# Editing an antibody against the easA carrier domain

The target is the carrier domain of easA, a nonribosomal peptide synthetase from Emericella nidulans, and the binder is an antibody Fv. Every structure and binding change here is a computer prediction, with nothing measured in the lab.

Target: EPETLLERQVQQAWADVLRLPPTQIPIEHKSFLSVGGDSITAMHVVSWLRVRGITVAVRDVLESKSVAQLAQTAEVKD

Starting design: VH: EVQLQQSGPELVKPGASVKISCKTSGYTFEDNLIYWVKQSLGKSLEWIGGNLFEFDNPTYKQFFKGKATLTVDKSSSTAYMELRSLTSEDSAVYYCARNDNPFNLAMYFWGQGTSVTVSS VL: DIVMTQSQKFMSTSVGDRVSVTCKSSQNVGNYLAWYQQKPGQSPKALIYSASNRASGVPDHFTGSGSGTDFTLTISNVQSADLAEYFCQQEYNSNFTFGGGTKLEIK

In silico complex, binder last:
Amino acid sequence: EPETLLERQVQQAWADVLRLPPTQIPIEHKSFLSVGGDSITAMHVVSWLRVRGITVAVRDVLESKSVAQLAQTAEVKD
Amino acid sequence: EVQLQQSGPELVKPGASVKISCKTSGYTFEDNLIYWVKQSLGKSLEWIGGNLFEFDNPTYKQFFKGKATLTVDKSSSTAYMELRSLTSEDSAVYYCARNDNPFNLAMYFWGQGTSVTVSS
Amino acid sequence: DIVMTQSQKFMSTSVGDRVSVTCKSSQNVGNYLAWYQQKPGQSPKALIYSASNRASGVPDHFTGSGSGTDFTLTISNVQSADLAEYFCQQEYNSNFTFGGGTKLEIK
């Protein structure tokens, strides 16, 4: 249940990279690692978002507690 | 100008452990993955696992869990792989490798390799 | 594991020829495929990433093509320096796997 377009894009990035339906990626309360992510898939998330004009650090992908929290770290290119 | 310098050859007894170093220099270490690869004589390349320099959080191929331990010492720009409980099946050349940038996860830069020989 | 198959273990060719090294994946890997060259006694060297992009310093007679499950490394106007073994590798998921290799011999 993303509140923003950015949250929706982060959710979709996790889903695509992890090969999961977006409905299995909660917006809150689950970290990337807890849904099956790792350092390599975290780098894929960085790439997925960057080509769409959204910048996150790999550290933030690994350390954020949720999709919502990661979205708060993102820098969006015009 | 990115360089990965690995530690020298190892000749060890069965049951021992070795720790291979991979010192990086050049461009940058942030947001970079260090990969480890095994190549036995006459065999293809096998990916062992990877680790982040910025954030010591290793990922392993299942077969190598319990065999290999990957660590990073950020202050010395050095990645390590420890192999434990060595057998003759572990005799191989081991490489470290690094990606180029976040958009290119290929094993772009390679170390020179470290030969490990497990003798009886 | 995603199995990467290089059906030709050995290929023999002559300087000036055009050769194609093939790689097939057991499932769709999109364009997440790299090619490596390993000359005798040397470390592997990246040639191609993302199926078709040449790594820095790689001569333009190396061309990567394909997507999905079928990939080709084409070496046009083969040079004696192209004597090497060539490996494909998928980076589609975090469990990276390599092809078995294709050794190119130059007559």
């Amino acid at each position: 249940e993303p509140e923003t377009l950015l949250e929706r894009q982060v959710q979709q990035a996790w889903a695509d990279v992890l090969r999961l339906p977006p409905t299995q990626i909660p917006i809150e309360h689950k970290s990337f690692l807890s849904v099956g992510g790792d350092s390599i898939t975290a780098m894929h998330v960085v790439s997925w978002l960057r080509v769409r004009g959204i910048t996150v650090a790999v550290r933030d992908v690994l350390e954020s507690k949720s999709v919502a929290q990661l979205a708060q770290t993102a820098e969006v290119k015009d | 100008e990115v360089q990965l310098q690995q530690s020298g050859p190892e000749l060890v007894k069965p049951g021992a452990s070795v720790k291979i170093s991979c010192k990086t220099s050049g461009y940058t270490f942030e947001d970079n993955l260090i990969y480890w690869v095994k190549q036995s004589l006459g065999k293809s390349l096998e990916w062992i696992g990877g680790n982040l320099f910025e954030f010591d959080n290793p990922t392993y191929k299942q077969f190598f869990k319990g065999k290999a331990t990957l660590t990073v010492d950020k202050s010395s720009s050095t990645a390590y792989m420890e192999l434990r409980s060595l057998t003759s099946e572990d005799s191989a050349v081991y490489y470290c490798a690094r990606n180029d940038n976040p958009f290119n996860l290929a094993m772009y830069f390679w170390g020179q390799g470290t030969s490990v020989t497990v003798s009886s | 594991d995603i199995v990467m198959t290089q059906s030709q273990k050995f290929m023999s060719t002559s300087v000036g020829d055009r050769v194609s090294v093939t790689c097939k994946s057991s499932q769709n890997v999109g364009n997440y495929l790299a090619w490596y060259q390993q000359k005798p006694g040397q470390s592997p060297k990246a040639l191609i990433y993302s199926a078709s992009n040449r790594a820095s310093g790689v001569p333009d007679h190396f061309t990567g093509s394909g997507s999905g499950t079928d990939f080709t490394l084409t070496i046009s106007n083969v040079q004696s320096a192209d004597l090497a073994e060539y490996f494909c590798q998928q980076e589609y998921n975090s469990n990276f796997t390599f092809g078995g290799g294709t050794k190119l011999e130059i007559k």

Antibody residues carry H: or L: for the heavy or light chain, and unprefixed residues belong to the target. Numbering is sequential along each chain.

The Fv sits on a largely helical face. H:Leu33, H:Trp47, L:Ser94 and L:Phe96 surround Ile40, while H:Leu105 and L:Tyr32 meet His44. CDR-H2 stretches from Asp38 and Ser39 across to Arg59, Leu62 and Glu63, CDR-H3 reaches Ser47, Arg50 and Val51, and L:Tyr92 hydrogen-bonds to Arg19. Each mutant is compared with the template, the best design so far.

## L:S94Y

L:Ser94, in CDR-L3, hydrogen-bonds to Asp38 and touches Ile40. With tyrosine here, the mutant is expected to be a much weaker binder. No reliable pose emerges, but a ring may simply be too large to stand in for serine.

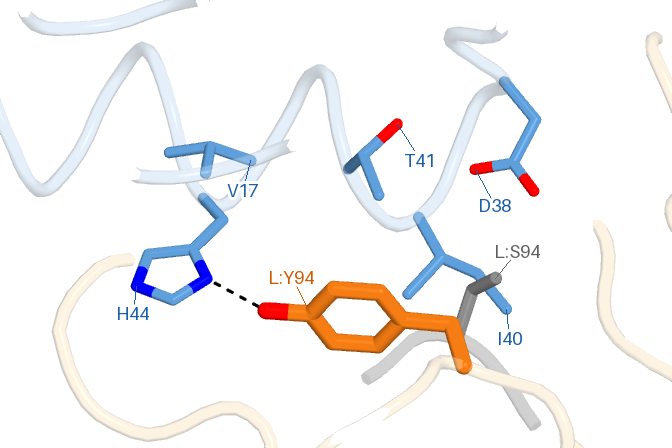
L:S94Y near Asp38, Ile40 and Thr41, with the old side chain gray, the new one orange and the target's residues blue. These views use one predicted model apiece and draw its polar contacts as dashes; the text goes by what most predictions agree on, which may be fewer bonds.

## H:Y35W

H:Tyr35, in CDR-H1, only grazes Ile40. Tryptophan brings a large predicted loss. The mutant's placement is uncertain, though the bigger ring could crowd the side chains already around Ile40.

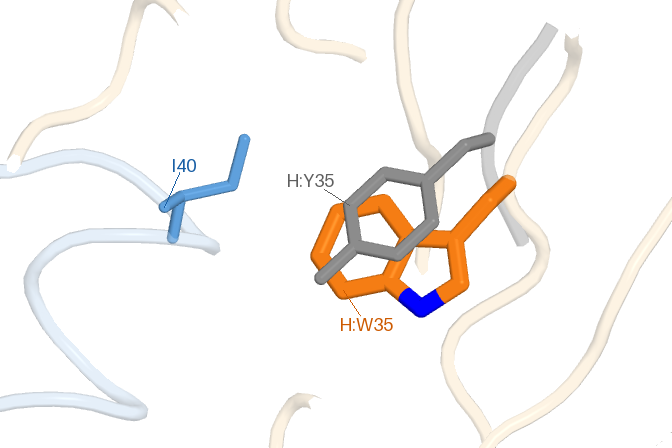
H:Y35W beside the target's Ile40.

## H:D31L

This edit puts leucine in place of H:Asp31, a CDR-H1 residue lying against Val58. The predicted loss is large. Leucine looks like a natural partner for valine, and with no trustworthy pose, the contacts offer no explanation.

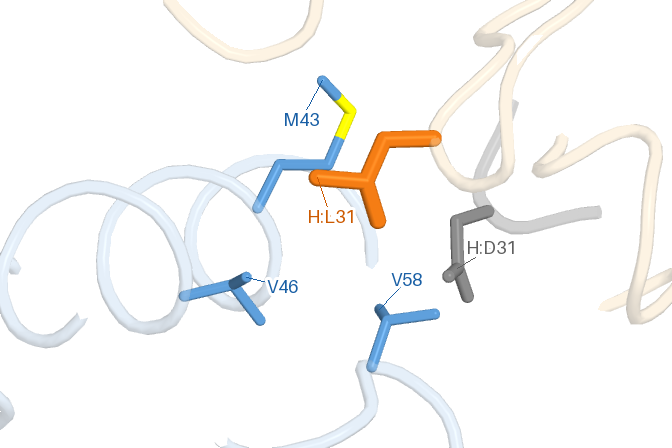
H:D31L with Met43, Val46 and Val58.

## H:F103W

H:Phe103, in CDR-H3, rests on Ser47, Arg50 and Val51. Tryptophan leaves predicted binding about level, so the template stays.

The new residue keeps Ser47 and Arg50 and adds a backbone hydrogen bond to Ser47, but lets go of Val51. Elsewhere, H:Thr59 reaches Ile40 and L:Tyr92 loses its backbone hydrogen bond to Arg19. These changes may cancel out.

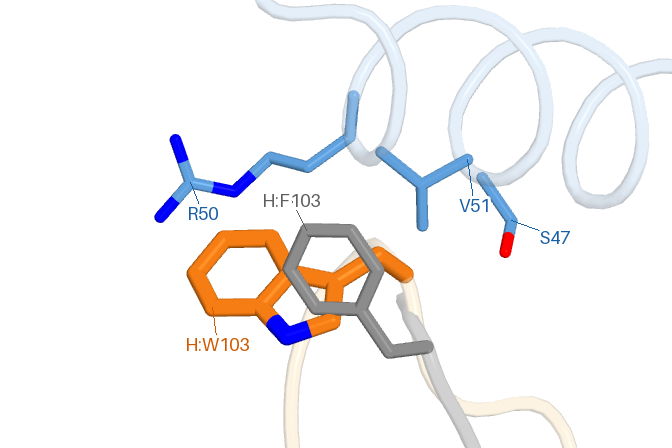
H:F103W with Ser47, Arg50 and Val51.

## H:L52K

H:Leu52, in CDR-H2, nestles among Ser39, Met43 and Val58. The lysine mutant is expected to be a weaker binder. Its pose is unresolved, but a charge probably sits poorly on this mostly nonpolar patch.

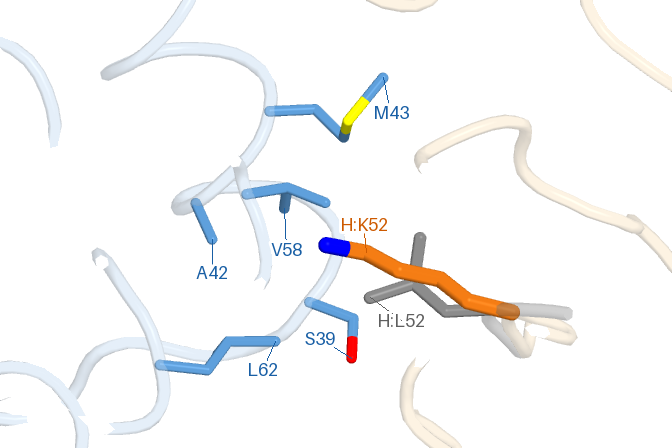
H:L52K, laid onto the template's pose, near Ser39, Met43 and Val58.

## H:L52E

Glutamate now replaces the same leucine beside Ser39, Met43 and Val58. The result is a large predicted loss, again without a dependable pose. Since both charges fare badly, the likely trouble is burying either one where leucine offers a nonpolar surface.

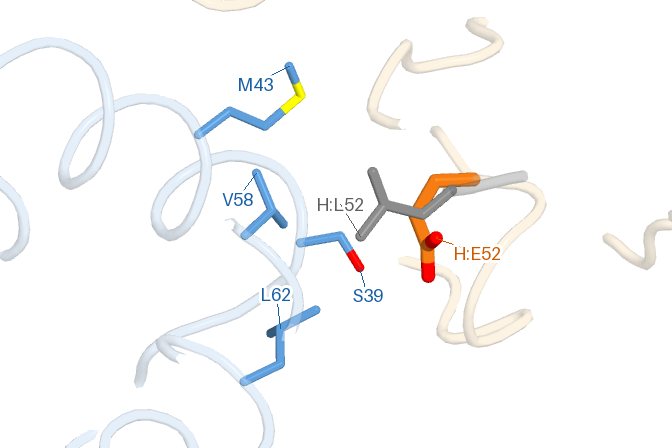
H:L52E with Ser39, Met43, Val58 and Leu62.

## H:T59Y

H:Thr59, in CDR-H2, leans against Asp38. Swapping in tyrosine is expected to make a far weaker binder. The complex cannot be placed with confidence, so a lack of room near Asp38 is only a guess.

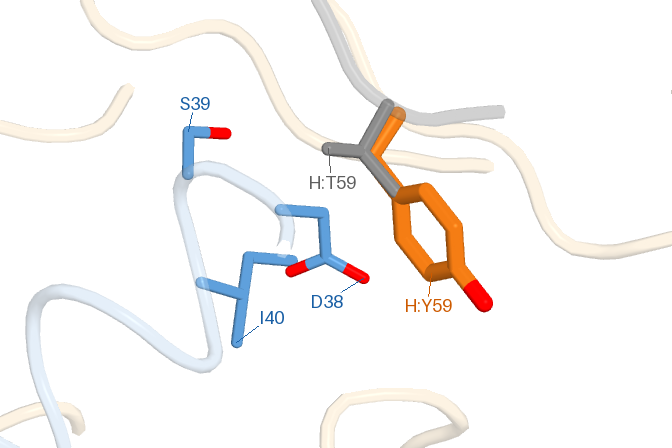
H:T59Y beside Asp38, Ser39 and Ile40.

## H:F55Y

H:Phe55, in CDR-H2, lies across Arg59, Leu62 and Glu63. Adding a hydroxyl makes little predicted difference, and the template is unchanged.

Tyrosine keeps these contacts and hydrogen-bonds to Glu63. That bond may be worth little because both partners could otherwise bond to water.

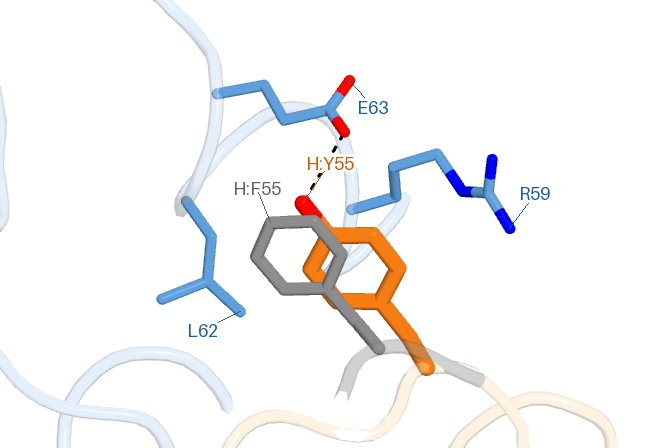
H:F55Y with Arg59, Leu62 and Glu63.

## H:F103M

Methionine takes the place of the H:Phe103 ring on Ser47, Arg50 and Val51. This is a predicted gain, and the mutant becomes the template.

Methionine touches the same residues, while neighboring H:Pro102 picks up Val46. A slim, flexible side chain may let the loop settle against the helix better than a ring does.

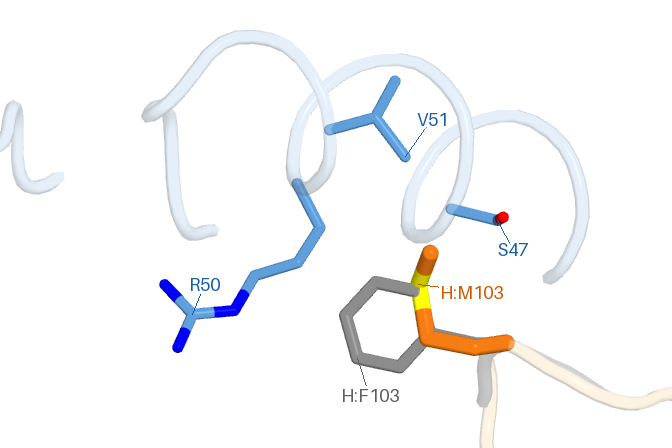
H:F103M with Ser47, Arg50 and Val51.

## H:F55L

In the new template, H:Phe55 touches Leu62 and Glu63. The leucine mutant is expected to be a stronger binder, so this edit is carried forward with H:F103M.

Leucine sits against Val58 and Arg59 instead. H:Leu52 gains contact with Met43, H:Asn57 forms another hydrogen bond to Ser39, and H:Thr59 bonds to the Ser39 backbone. H:Leu33 leaves Ser39, and Arg59 loses both a salt bridge with H:Glu54 and the like charge of nearby H:Lys74. The smaller side chain seems to let CDR-H2 reseat itself, so the benefit may be spread along the loop.

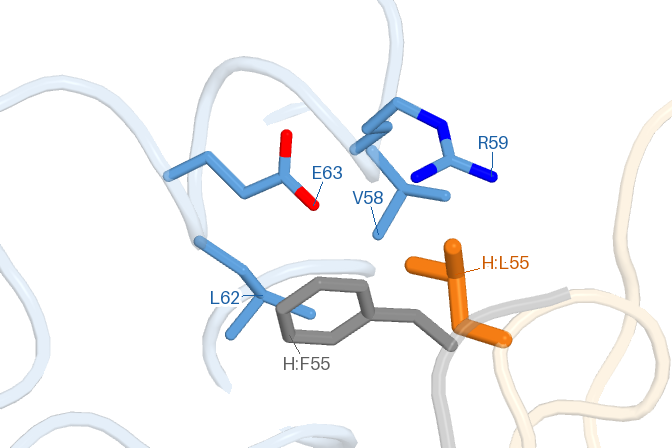
H:F55L with Val58, Arg59, Leu62 and Glu63.

## H:M103Y

H:Met103, which now contacts Arg50 and Val51, changes to tyrosine. A predicted loss follows, and methionine stays.

Tyrosine touches Val46 and Arg50 and hydrogen-bonds to the latter, but gives up Val51. Phenylalanine reaches Val51 and still trails methionine, so flexibility may matter more than any single contact.

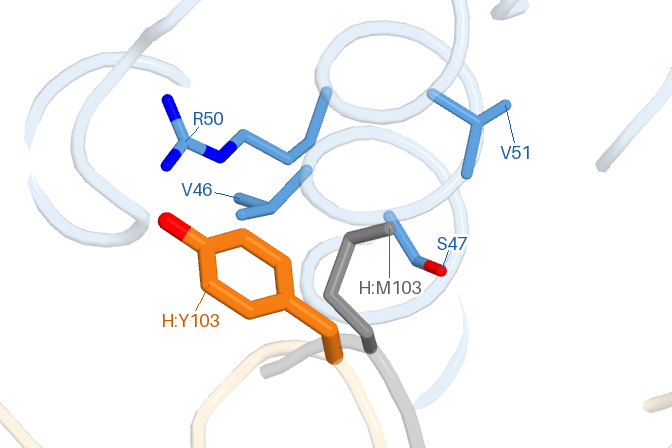
H:M103Y with Val46, Ser47, Arg50 and Val51.

## H:L55Y

Here tyrosine replaces H:Leu55, which sits on Val58 and Arg59. The mutant is expected to be a weaker binder than the template.

The ring moves over to Leu62 and Glu63, where phenylalanine lay, and H:Asp31 gains contact with Met43. Both rings apparently miss the fit that leucine finds beside Val58.

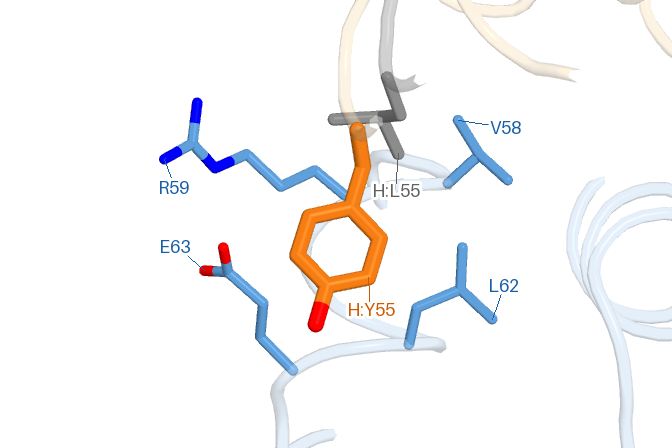
H:L55Y with Val58, Arg59, Leu62 and Glu63.

## L:S94Q

L:Ser94 still hydrogen-bonds to Asp38 and touches Ile40. Glutamine gives a predicted loss, so serine remains.

The longer side chain contacts Ile40 and Thr41 but makes no bond to Asp38. Together with the tyrosine result, this suggests that serine's short reach is what positions its polar group well.

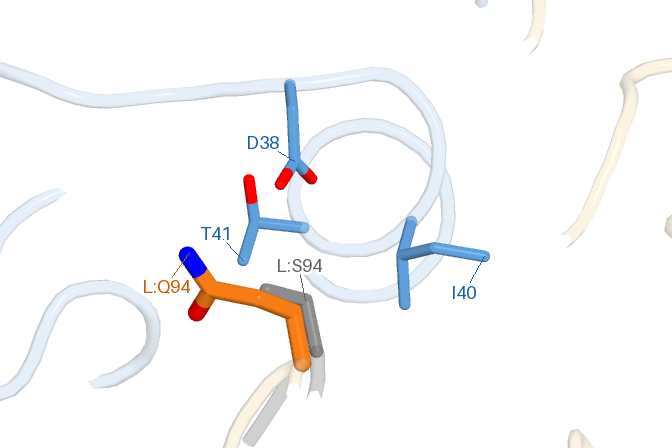
L:S94Q with Asp38, Ile40 and Thr41.

## H:N57M

H:Asn57, in CDR-H2, hydrogen-bonds to Ser39 through both backbone and side-chain contacts. Methionine is expected to make a stronger binder, and the edit joins the template.

The backbone bond survives, and the new side chain reaches Leu62. H:Thr59 adds a hydrogen bond to Ser39, while H:Leu52 slips off Met43. Methionine probably helps by covering nonpolar Leu62 while threonine takes over asparagine's polar role.

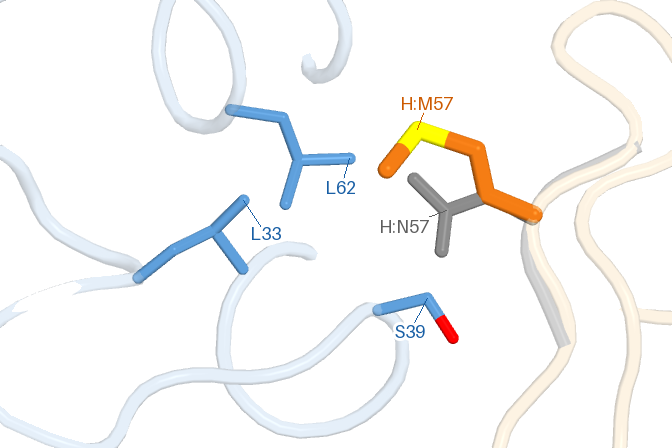
H:N57M with the target's Leu33, Ser39 and Leu62.

## L:E91V

L:Glu91, in CDR-L3, makes a backbone hydrogen bond to His44. With valine, predicted binding is essentially unchanged, and the template keeps glutamate. The bond persists, which suggests that the side chain contributes little here.

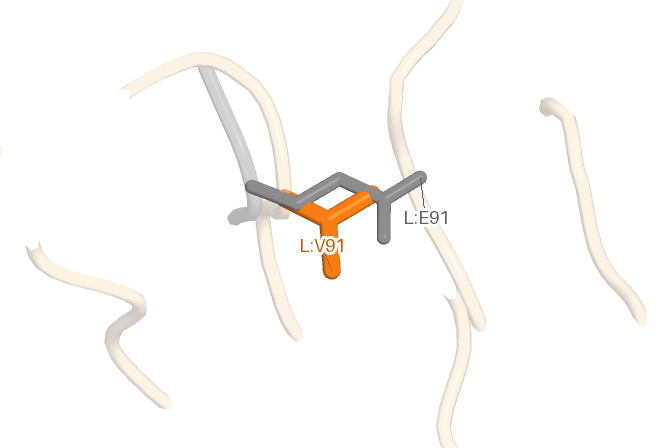
L:E91V, with no target residue close enough to be drawn.

## The final design

The best design carries H:F103M, H:F55L and H:N57M. It is expected to be a much stronger binder than the starting Fv, although confidence in its modelled interface is only moderate.

Final design: VH: EVQLQQSGPELVKPGASVKISCKTSGYTFEDNLIYWVKQSLGKSLEWIGGNLFELDMPTYKQFFKGKATLTVDKSSSTAYMELRSLTSEDSAVYYCARNDNPMNLAMYFWGQGTSVTVSS VL: DIVMTQSQKFMSTSVGDRVSVTCKSSQNVGNYLAWYQQKPGQSPKALIYSASNRASGVPDHFTGSGSGTDFTLTISNVQSADLAEYFCQQEYNSNFTFGGGTKLEIK

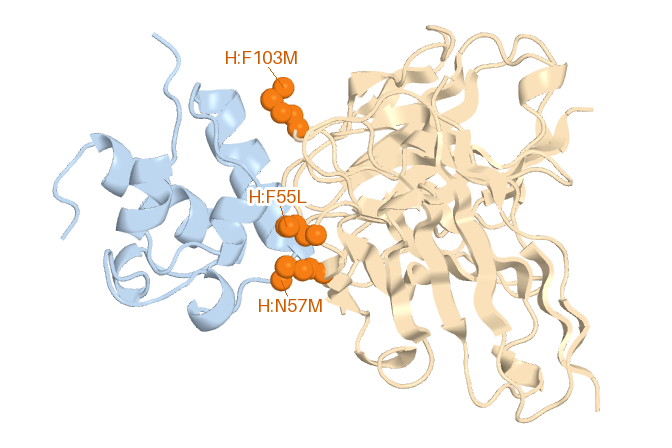
The final complex, with the target pale blue, the binder pale orange and the side chains changed from the start as orange spheres.

## What this target wants

The predictions favor nonpolar, nonaromatic side chains along the target's helices: methionine at H:103 against Arg50 and Val51, leucine at H:55 against Val58 and Arg59, and methionine at H:57 reaching Leu62. Leucine also suits H:52, beside Ser39 and Val58.

Near Asp38 and Ser39, they favor small hydroxyl-bearing residues, with serine at L:94 and threonine at H:59. The final design also keeps H:Leu33, H:Trp47 and L:Phe96 around Ile40, H:Leu105 and L:Tyr32 on His44, and L:Tyr92 on Arg19, though no mutant tests those positions.

The predictions argue against a charge at H:52, extra bulk at H:35, H:59 or L:94, and leucine in place of H:Asp31. Rings at H:55 and H:103 trail the slimmer choices, and even those that add a hydrogen bond bring no predicted gain.